Target, a heavy metal-binding domain-containing protein from Bacteroides: MIDYSMLTKEGYFVTESNSVSFDYEAIGSIYAVEVGGWVSKDGRPEPTDLKEKYYINSNHKQVYQTPSLQKAYRNLANKLKSVGANGLINLKVNFTTDSSIGNPQKIVITGMAIKK

Starting design, a 64-residue minibinder: SDEEPREIILEGLRDAIRNRDPKSEYLNLMNARRFVEERGGFSEADRRFLRRVRDTVRRLKAEQ

In silico complex, binder last:
């Protein structure tokens, strides 16, 4: 289930439909992209040494986190605000997975920013 | 240079597979994708690198 209540709780009208029953101004297409990331187990800064950063074994100090839908929506909300939108229609969410492991690697959210 | 991180990632992947450590193998696959995604993922060298990653997994697992 894709839950976009984070946007609606902030007062944005949100729908996956490309049609609505009210008049609106179409502002334009917007998107947000979130990728999986590596974080330190203890909140330490990201390593700058190439071997420390990129060599992975059982003692590696970073863990992989899958892309955050919450961060993707937060970025999208910021873009909606920056363009003066109060709504988003034709919402689409795409997950890209690694076929060998099945976990999402990337989240892409698209839609049309509107002012109703 | 970008070849050094690619070789480091492949070394970790080979070590994980040879040690039969599926958690480290998974992390090294995500590590390879991290490297490519951080750089935009459009270069010919990055595409070749991802193919090397996949081929390395297939070859080493076939040897087991």
């Amino acid at each position: 289930m894709i839950d976009y209540s984070m946007l609606t709780k902030e007062g944005y009208f949100v729908t996956e439909s490309n049609s609505v029953s009210f008049d609106y101004e179409a502002i334009g297409s917007i998107y947000a992209v979130e990728v999986g990331g590596w974080v330190s187990k203890d909140g330490r800064p990201e390593p700058t040494d190439l071997k420390e950063k990129y060599y992975i074994n059982s003692n590696h100090k970073q863990v992989y986190q899958t892309p955050s839908l919450q961060k993707a929506y937060r970025n999208l909300a910021n873009k909606l605000k920056s363009v003066g939108a109060n709504g988003l229609i034709n919402l689409k969410v795409n997950f890209t997975t690694d076929s060998s492991i099945g976990n999402p690697q990337k989240i892409v959210i698209t839609g049309m920013a509107i002012k109703k | 240079s970008d070849e050094e991180p690619r070789e480091i990632i492949l070394e970790g992947l080979r070590d994980a597979i040879r040690n039969r450590d599926p958690k480290s193998e998974y992390l090294n696959l995500m590590n390879a994708r991290r490297f490519v995604e951080e750089r935009g993922g459009f270069s010919e060298a990055d595409r070749r690198f991802l193919r090397r990653v996949r081929d390395t997994v297939r070859r080493l697992k076939a040897e087991q």

The site comprised a helical stretch of the target (L50, K51, Y54), the following loop (Y55, I56), strands bearing V35, W38, Q62 and Y64, and a loop around I101. Binder helix 1 lay against the helical stretch and Y55, while helix 2 reached across W38.

All structures and effects described here were computed, by comparing predicted interfaces, and none was measured. Each candidate was built on and compared with the reference, the best design up to that point.

## Candidate 1

Binder helix 1 received I to M at position 8 and E to S at position 11. I8 had nestled among target L50, K51, Y54 and Y55, while E11 had touched Y55 and formed a salt bridge with K51. When these replacements were introduced, predicted binding weakened, and they were dropped. The candidate could not be placed reliably. A poorer nonpolar fit or the missing charge could have been responsible.

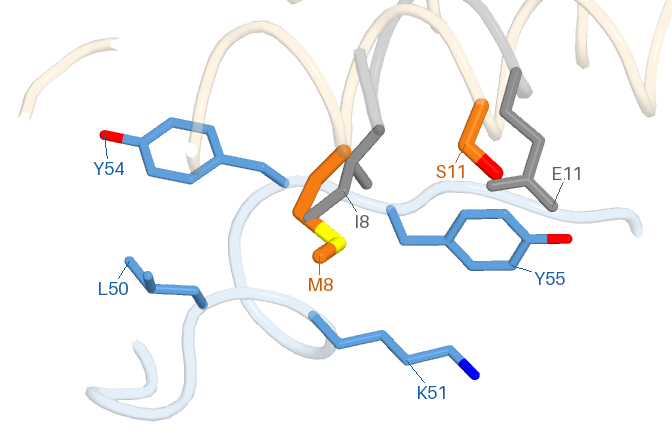
I to M at position 8 and E to S at position 11 (old side chains gray, new orange), with target L50, K51, Y54 and Y55 (blue). Each close-up shows one of several predicted models, with close polar atoms joined by dashes; a bond that most other predictions lack is treated as absent in the text.

## Candidate 2

The replacements were E to Q at position 4, which had contacted target L50, and D to L at position 15, which had hydrogen-bonded to target Y55. Per the model, they probably had little effect on affinity, so the reference stood. The pose was uncertain, but the result suggested that this hydrogen bond was dispensable.

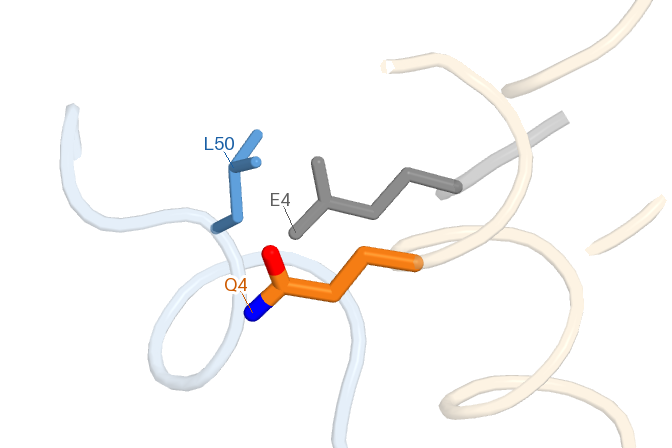
E to Q at position 4, with target L50.

## Candidate 3

Binder helix 2 received N to V at position 31 and R to E at position 34. Both old residues had rested on target W38. N31 had hydrogen-bonded to the target backbone at Y54, and R34 to Q62 and the backbone at K53. The variant was predicted to be a weaker binder than the reference and was discarded. No dependable pose emerged, although removing hydrogen-bond donors offered a plausible explanation.

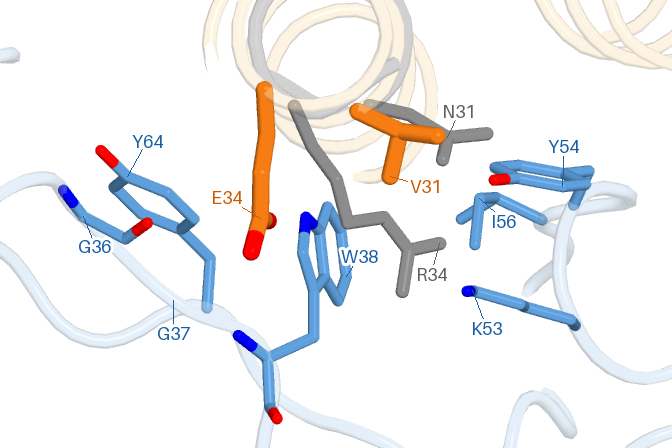
N to V at position 31 and R to E at position 34, overlaid on the earlier pose, with target W38, K53 and Y54.

## Candidate 4

Y to N at position 26 removed a ring that had only grazed target Y64. The variant was expected to bind about as tightly as the reference and was not adopted. N26 made no persistent contact, and the ring had apparently contributed little in this pose.

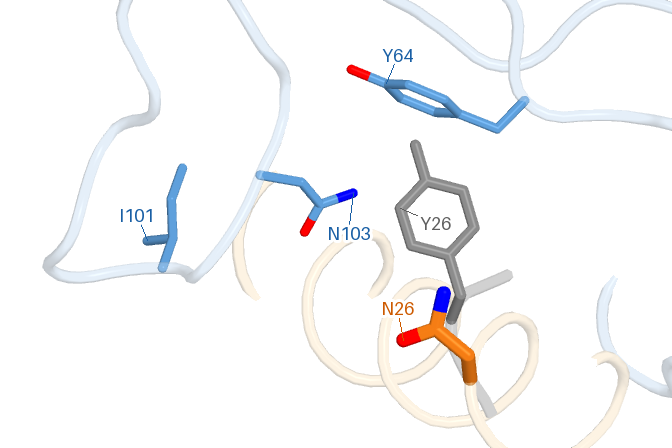
Y to N at position 26, with target Y64, I101 and N103.

## Candidate 5

L to K at position 27 altered a residue lying against target W38 and I56. By prediction, the variant probably bound far more strongly, and it became the reference.

K27 kept both contacts and added a hydrogen bond to target Q62. Lysine likely suited this spot because its hydrocarbon stem can cover nonpolar surface while its amine reaches a polar partner. The pose also shifted: binder N31 exchanged its hydrogen bond to the target backbone at Y54 for one at W38, and binder R34 gained one at V35.

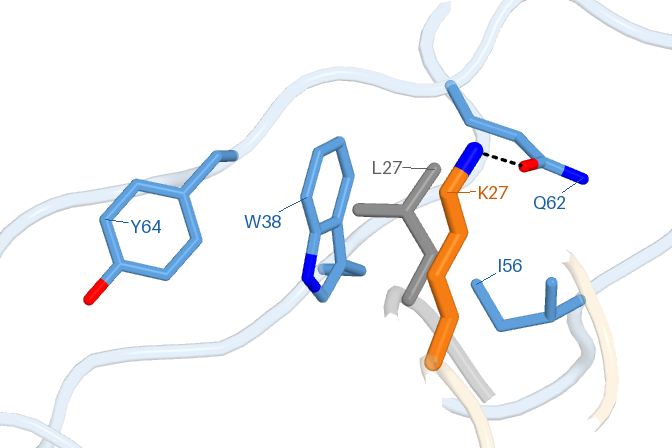
L to K at position 27, with target W38, I56 and Q62.

## Candidate 6

E to F at position 11 accompanied G to Y at position 12. E11 had paired with target K51, and G12 had brushed target Y55 and I56. The modelled complex held together far less tightly than with the reference, and neither replacement was kept. Its geometry was unresolved, but two large rings may have crowded the interface while eliminating the salt bridge.

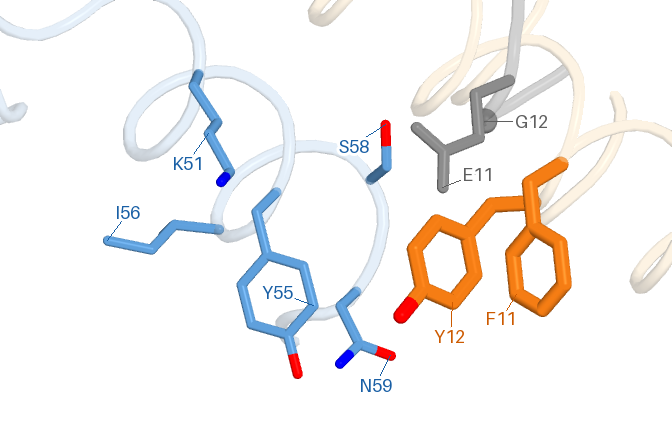
E to F at position 11 and G to Y at position 12, with target K51, Y55 and I56.

## Candidate 7

E to D at position 37 shortened a side chain that had formed a salt bridge with target K106. Once it was introduced, computed binding weakened greatly, and the reference was retained. D37 preserved the bridge, while binder R34 lost a hydrogen bond to target Q65. These contacts did not explain so large a decline.

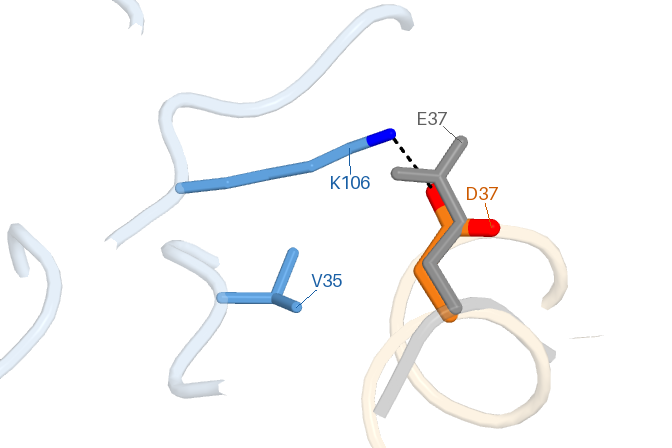
E to D at position 37, with target V35 and K106.

## Candidate 8

This candidate combined P to I at position 5 with M to F at position 30. P5 had touched target Y54, and M30 target W38, Y64 and P104. Per the model, the pair probably lowered affinity, and it was set aside.

I5 additionally reached target L50, and F30 spread onto target G37, S100 and I101, but binder F35 lost contact with target Y54. Broader contact evidently did not ensure a better fit, and neither replacement could be singled out.

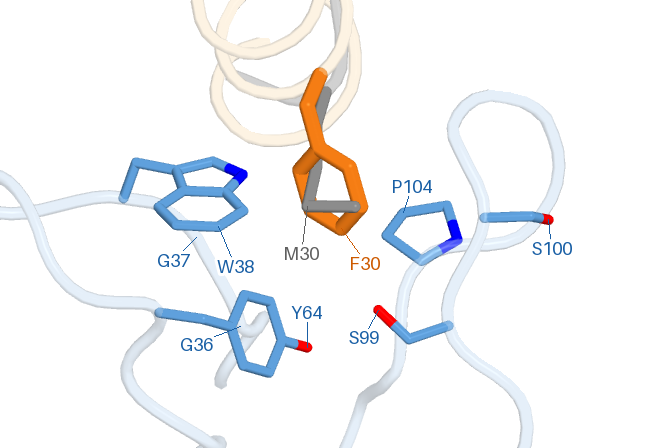
M to F at position 30, with target W38, Y64, S100 and P104.

## Candidate 9

S to Y at position 24 was paired with N to W at position 28. S24 had skimmed the target loop from I56 to S58, and N28 had leaned on I56. The variant was a much weaker predicted binder than the reference and was dropped. It had no reliable pose, possibly because the loop left too little room for aromatic rings.

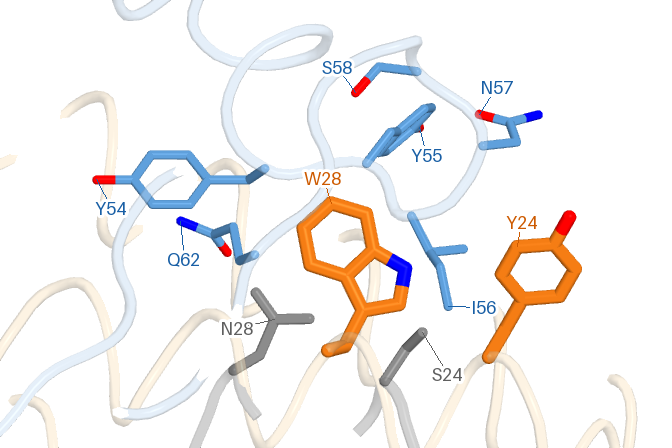
S to Y at position 24 and N to W at position 28, with target I56, N57 and S58.

## Candidate 10

E to F at position 11 was made alone, replacing the partner of target K51 and Y55. The variant was expected to bind more weakly than the reference and was not kept. F11 still touched Y55, but the salt bridge was gone and binder I8 lost contact with K51, suggesting that the charge helped seat helix 1. The larger decline in candidate 6 pointed to an added cost from tyrosine at position 12.

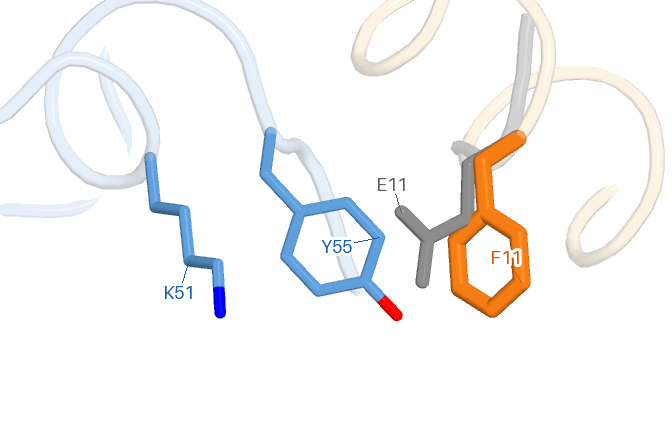
E to F at position 11, with target K51 and Y55.

## Candidate 11

E to D at position 37 was combined with E to L at position 38. Binder E37 had paired with target K106, and binder E38 had hydrogen-bonded to the target backbone at V35, close to the like charge of target E34. As modelled, the variant probably bound more strongly, and both replacements entered the reference.

D37 kept the salt bridge and touched target V35, while L38 lay against target E34 and V35. Because D37 alone had been unfavorable, the gain was attributable to leucine in this pairing. It likely relieved repulsion between acids and gave V35 a nonpolar neighbor.

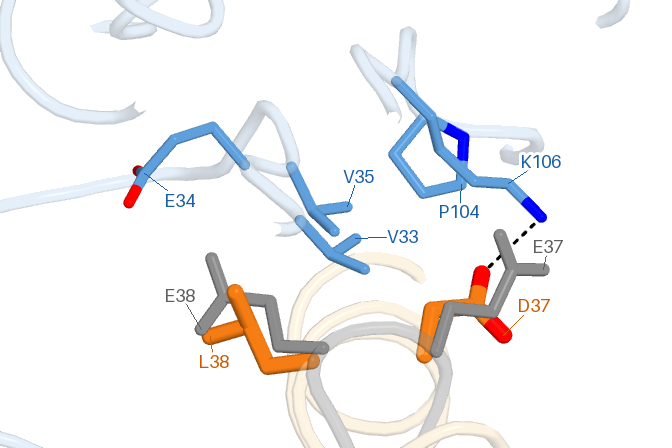
E to D at position 37 and E to L at position 38, with target E34, V35 and K106.

## Candidate 12

R to M at position 34 replaced an arginine that had run along target V35 and G36 and hydrogen-bonded to the V35 backbone. The predicted complex was far less tightly bound, so the reference stood. No trustworthy pose was obtained. The hydrogen bond may have mattered more than any repulsion between the arginine and nearby target K71.

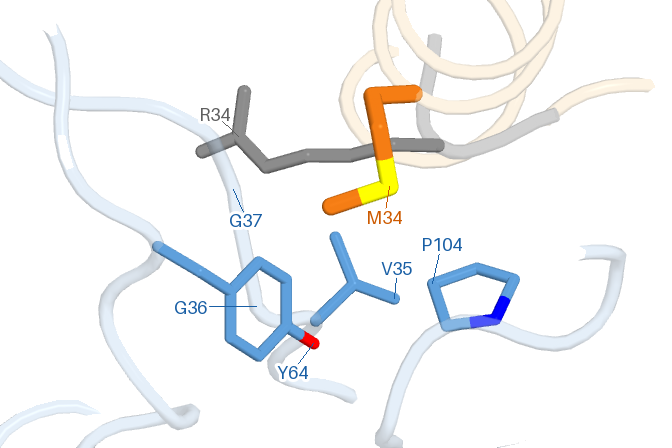
R to M at position 34, with target V35, G36 and G37.

## Candidate 13

The replacements were Y to Q at position 26 and K to Q at position 27. Y26 had by now settled against target W38 and I101, and K27 had hydrogen-bonded to target Q62. When both were introduced, modelled binding weakened, and neither was retained. Q26 touched only I101, and Q27 stayed on target W38 and I56 without the hydrogen bond. Either loss could have contributed.

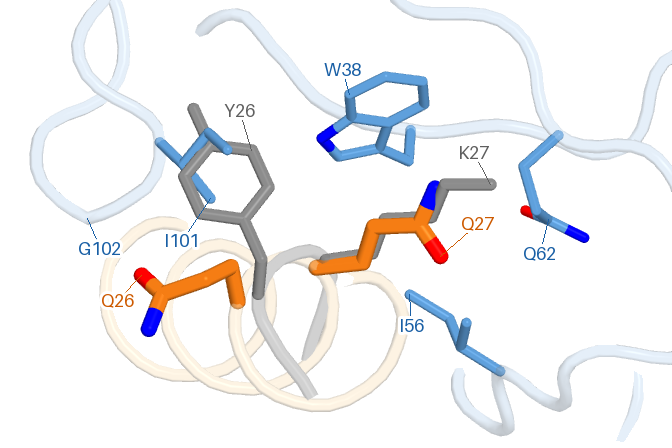
Y to Q at position 26 and K to Q at position 27, with target W38, Q62 and I101.

## Candidate 14

K to W at position 27 came with N to Y at position 28. K27 had engaged target W38, I56 and Q62, whereas N28 had only just reached I56. Per the model, the pair probably lowered affinity sharply, and it was discarded. Placement was uncertain, but added bulk and loss of the lysine amine were both possible causes.

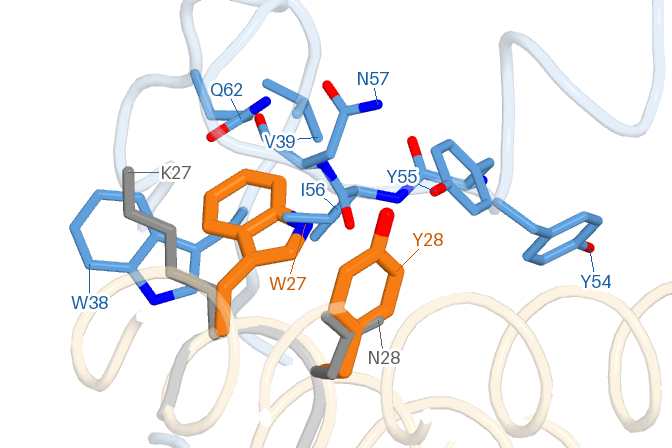
K to W at position 27 and N to Y at position 28, overlaid on the earlier pose, with target W38, I56 and Q62.

## Candidate 15

I to S at position 8 was joined by N to Y at position 31. I8 had sat among target L50, K51, Y54 and Y55, and N31 had hydrogen-bonded to the target backbone at W38. The variant was computed to be a far weaker binder than the reference and was dropped. Its contacts could not be assigned. Serine may have left nonpolar surface uncovered, or tyrosine may have been too large beside the backbone.

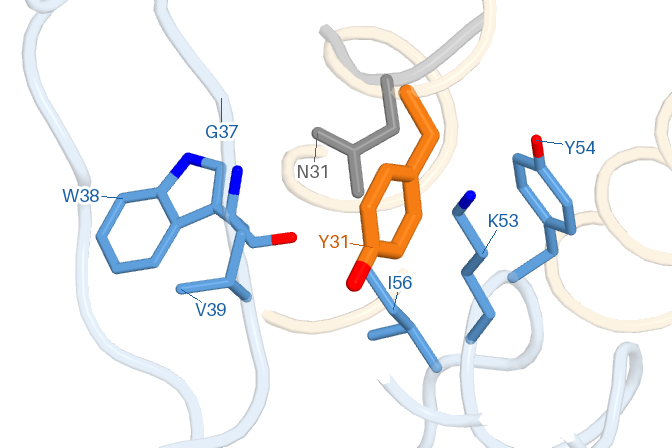
N to Y at position 31, overlaid on the earlier pose, with target G37, W38 and Y54.

## Candidate 16

Y to D at position 26 accompanied M to Y at position 30. Y26 had contacted target W38 and I101, and M30 target W38, Y64 and P104. The variant was expected to bind more tightly, and it became the reference.

D26 touched only I101. Y30 kept the methionine's contacts, added target G37 and S100, and hydrogen-bonded to target Y64, S99 and the Q105 backbone. Its hydroxyl, absent from the phenylalanine in candidate 8, may have suited this partly polar pocket, although neither candidate isolated position 30.

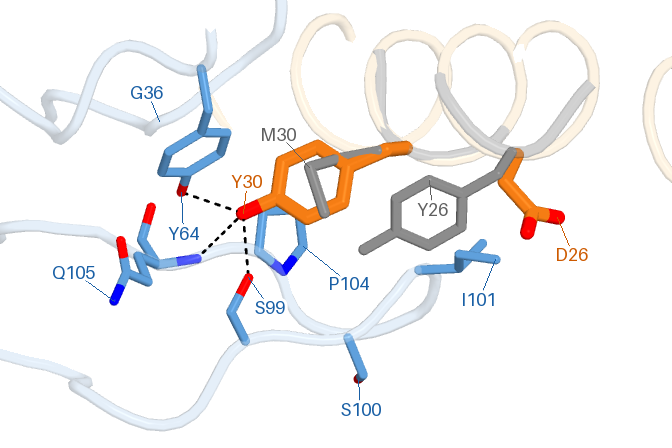
Y to D at position 26 and M to Y at position 30, with target Y64, S99, I101 and Q105.

## Candidate 17

I to L at position 17 changed a residue with no lasting target contact. The complex was predicted to be about as tight as before, and the reference was kept. L17 likewise made no consistent contact, which probably explained the result.

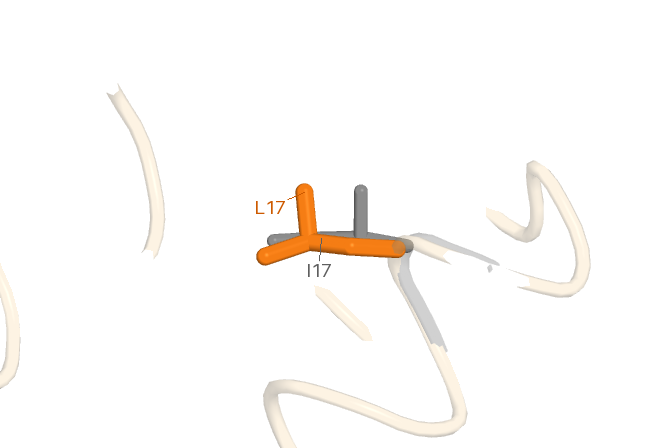
I to L at position 17, with no target residue near enough to draw.

## Final design and preferences of the site

The best design overall was candidate 16: SDEEPREIILEGLRDAIRNRDPKSEDKNLYNARRFVDLRGGFSEADRRFLRRVRDTVRRLKAEQ

It carried D26, K27, Y30, D37 and L38, all in helix 2. Its interface was modelled with confidence, and its predicted binding was far better than that of the starting design.

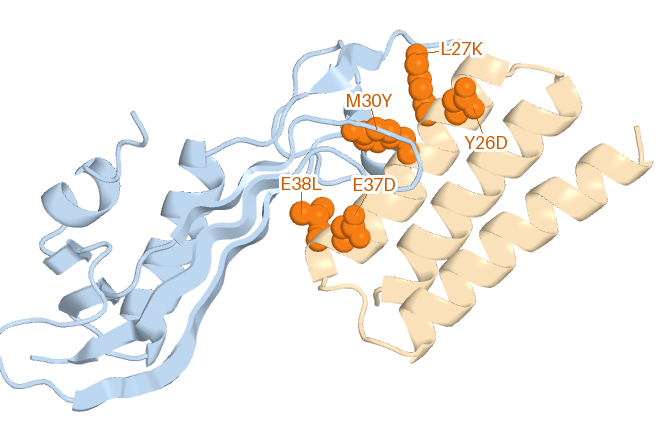
The final complex, with the target pale blue, the binder pale orange and side chains that differ from the start as orange spheres.

On binder helix 1, the predictions favored nonpolar I8 against the target patch around L50 and Y54, and an acid at position 11 opposite target K51. On helix 2, they favored lysine at 27 to span target W38 and reach Q62, with N31 and R34 hydrogen-bonding to the target backbone. They also favored tyrosine at 30 beside target Y64, tested together with D26, and leucine instead of an acid at 38, beside target E34 and V35.

The predictions disfavored removing the charged side chain at binder position 11 or 34, and shortening the acid at 37 without L38. Candidates with large aromatic residues at binder positions 12, 24, 27, 28 or 31 also fared much worse, although each such replacement was tested only as part of a pair.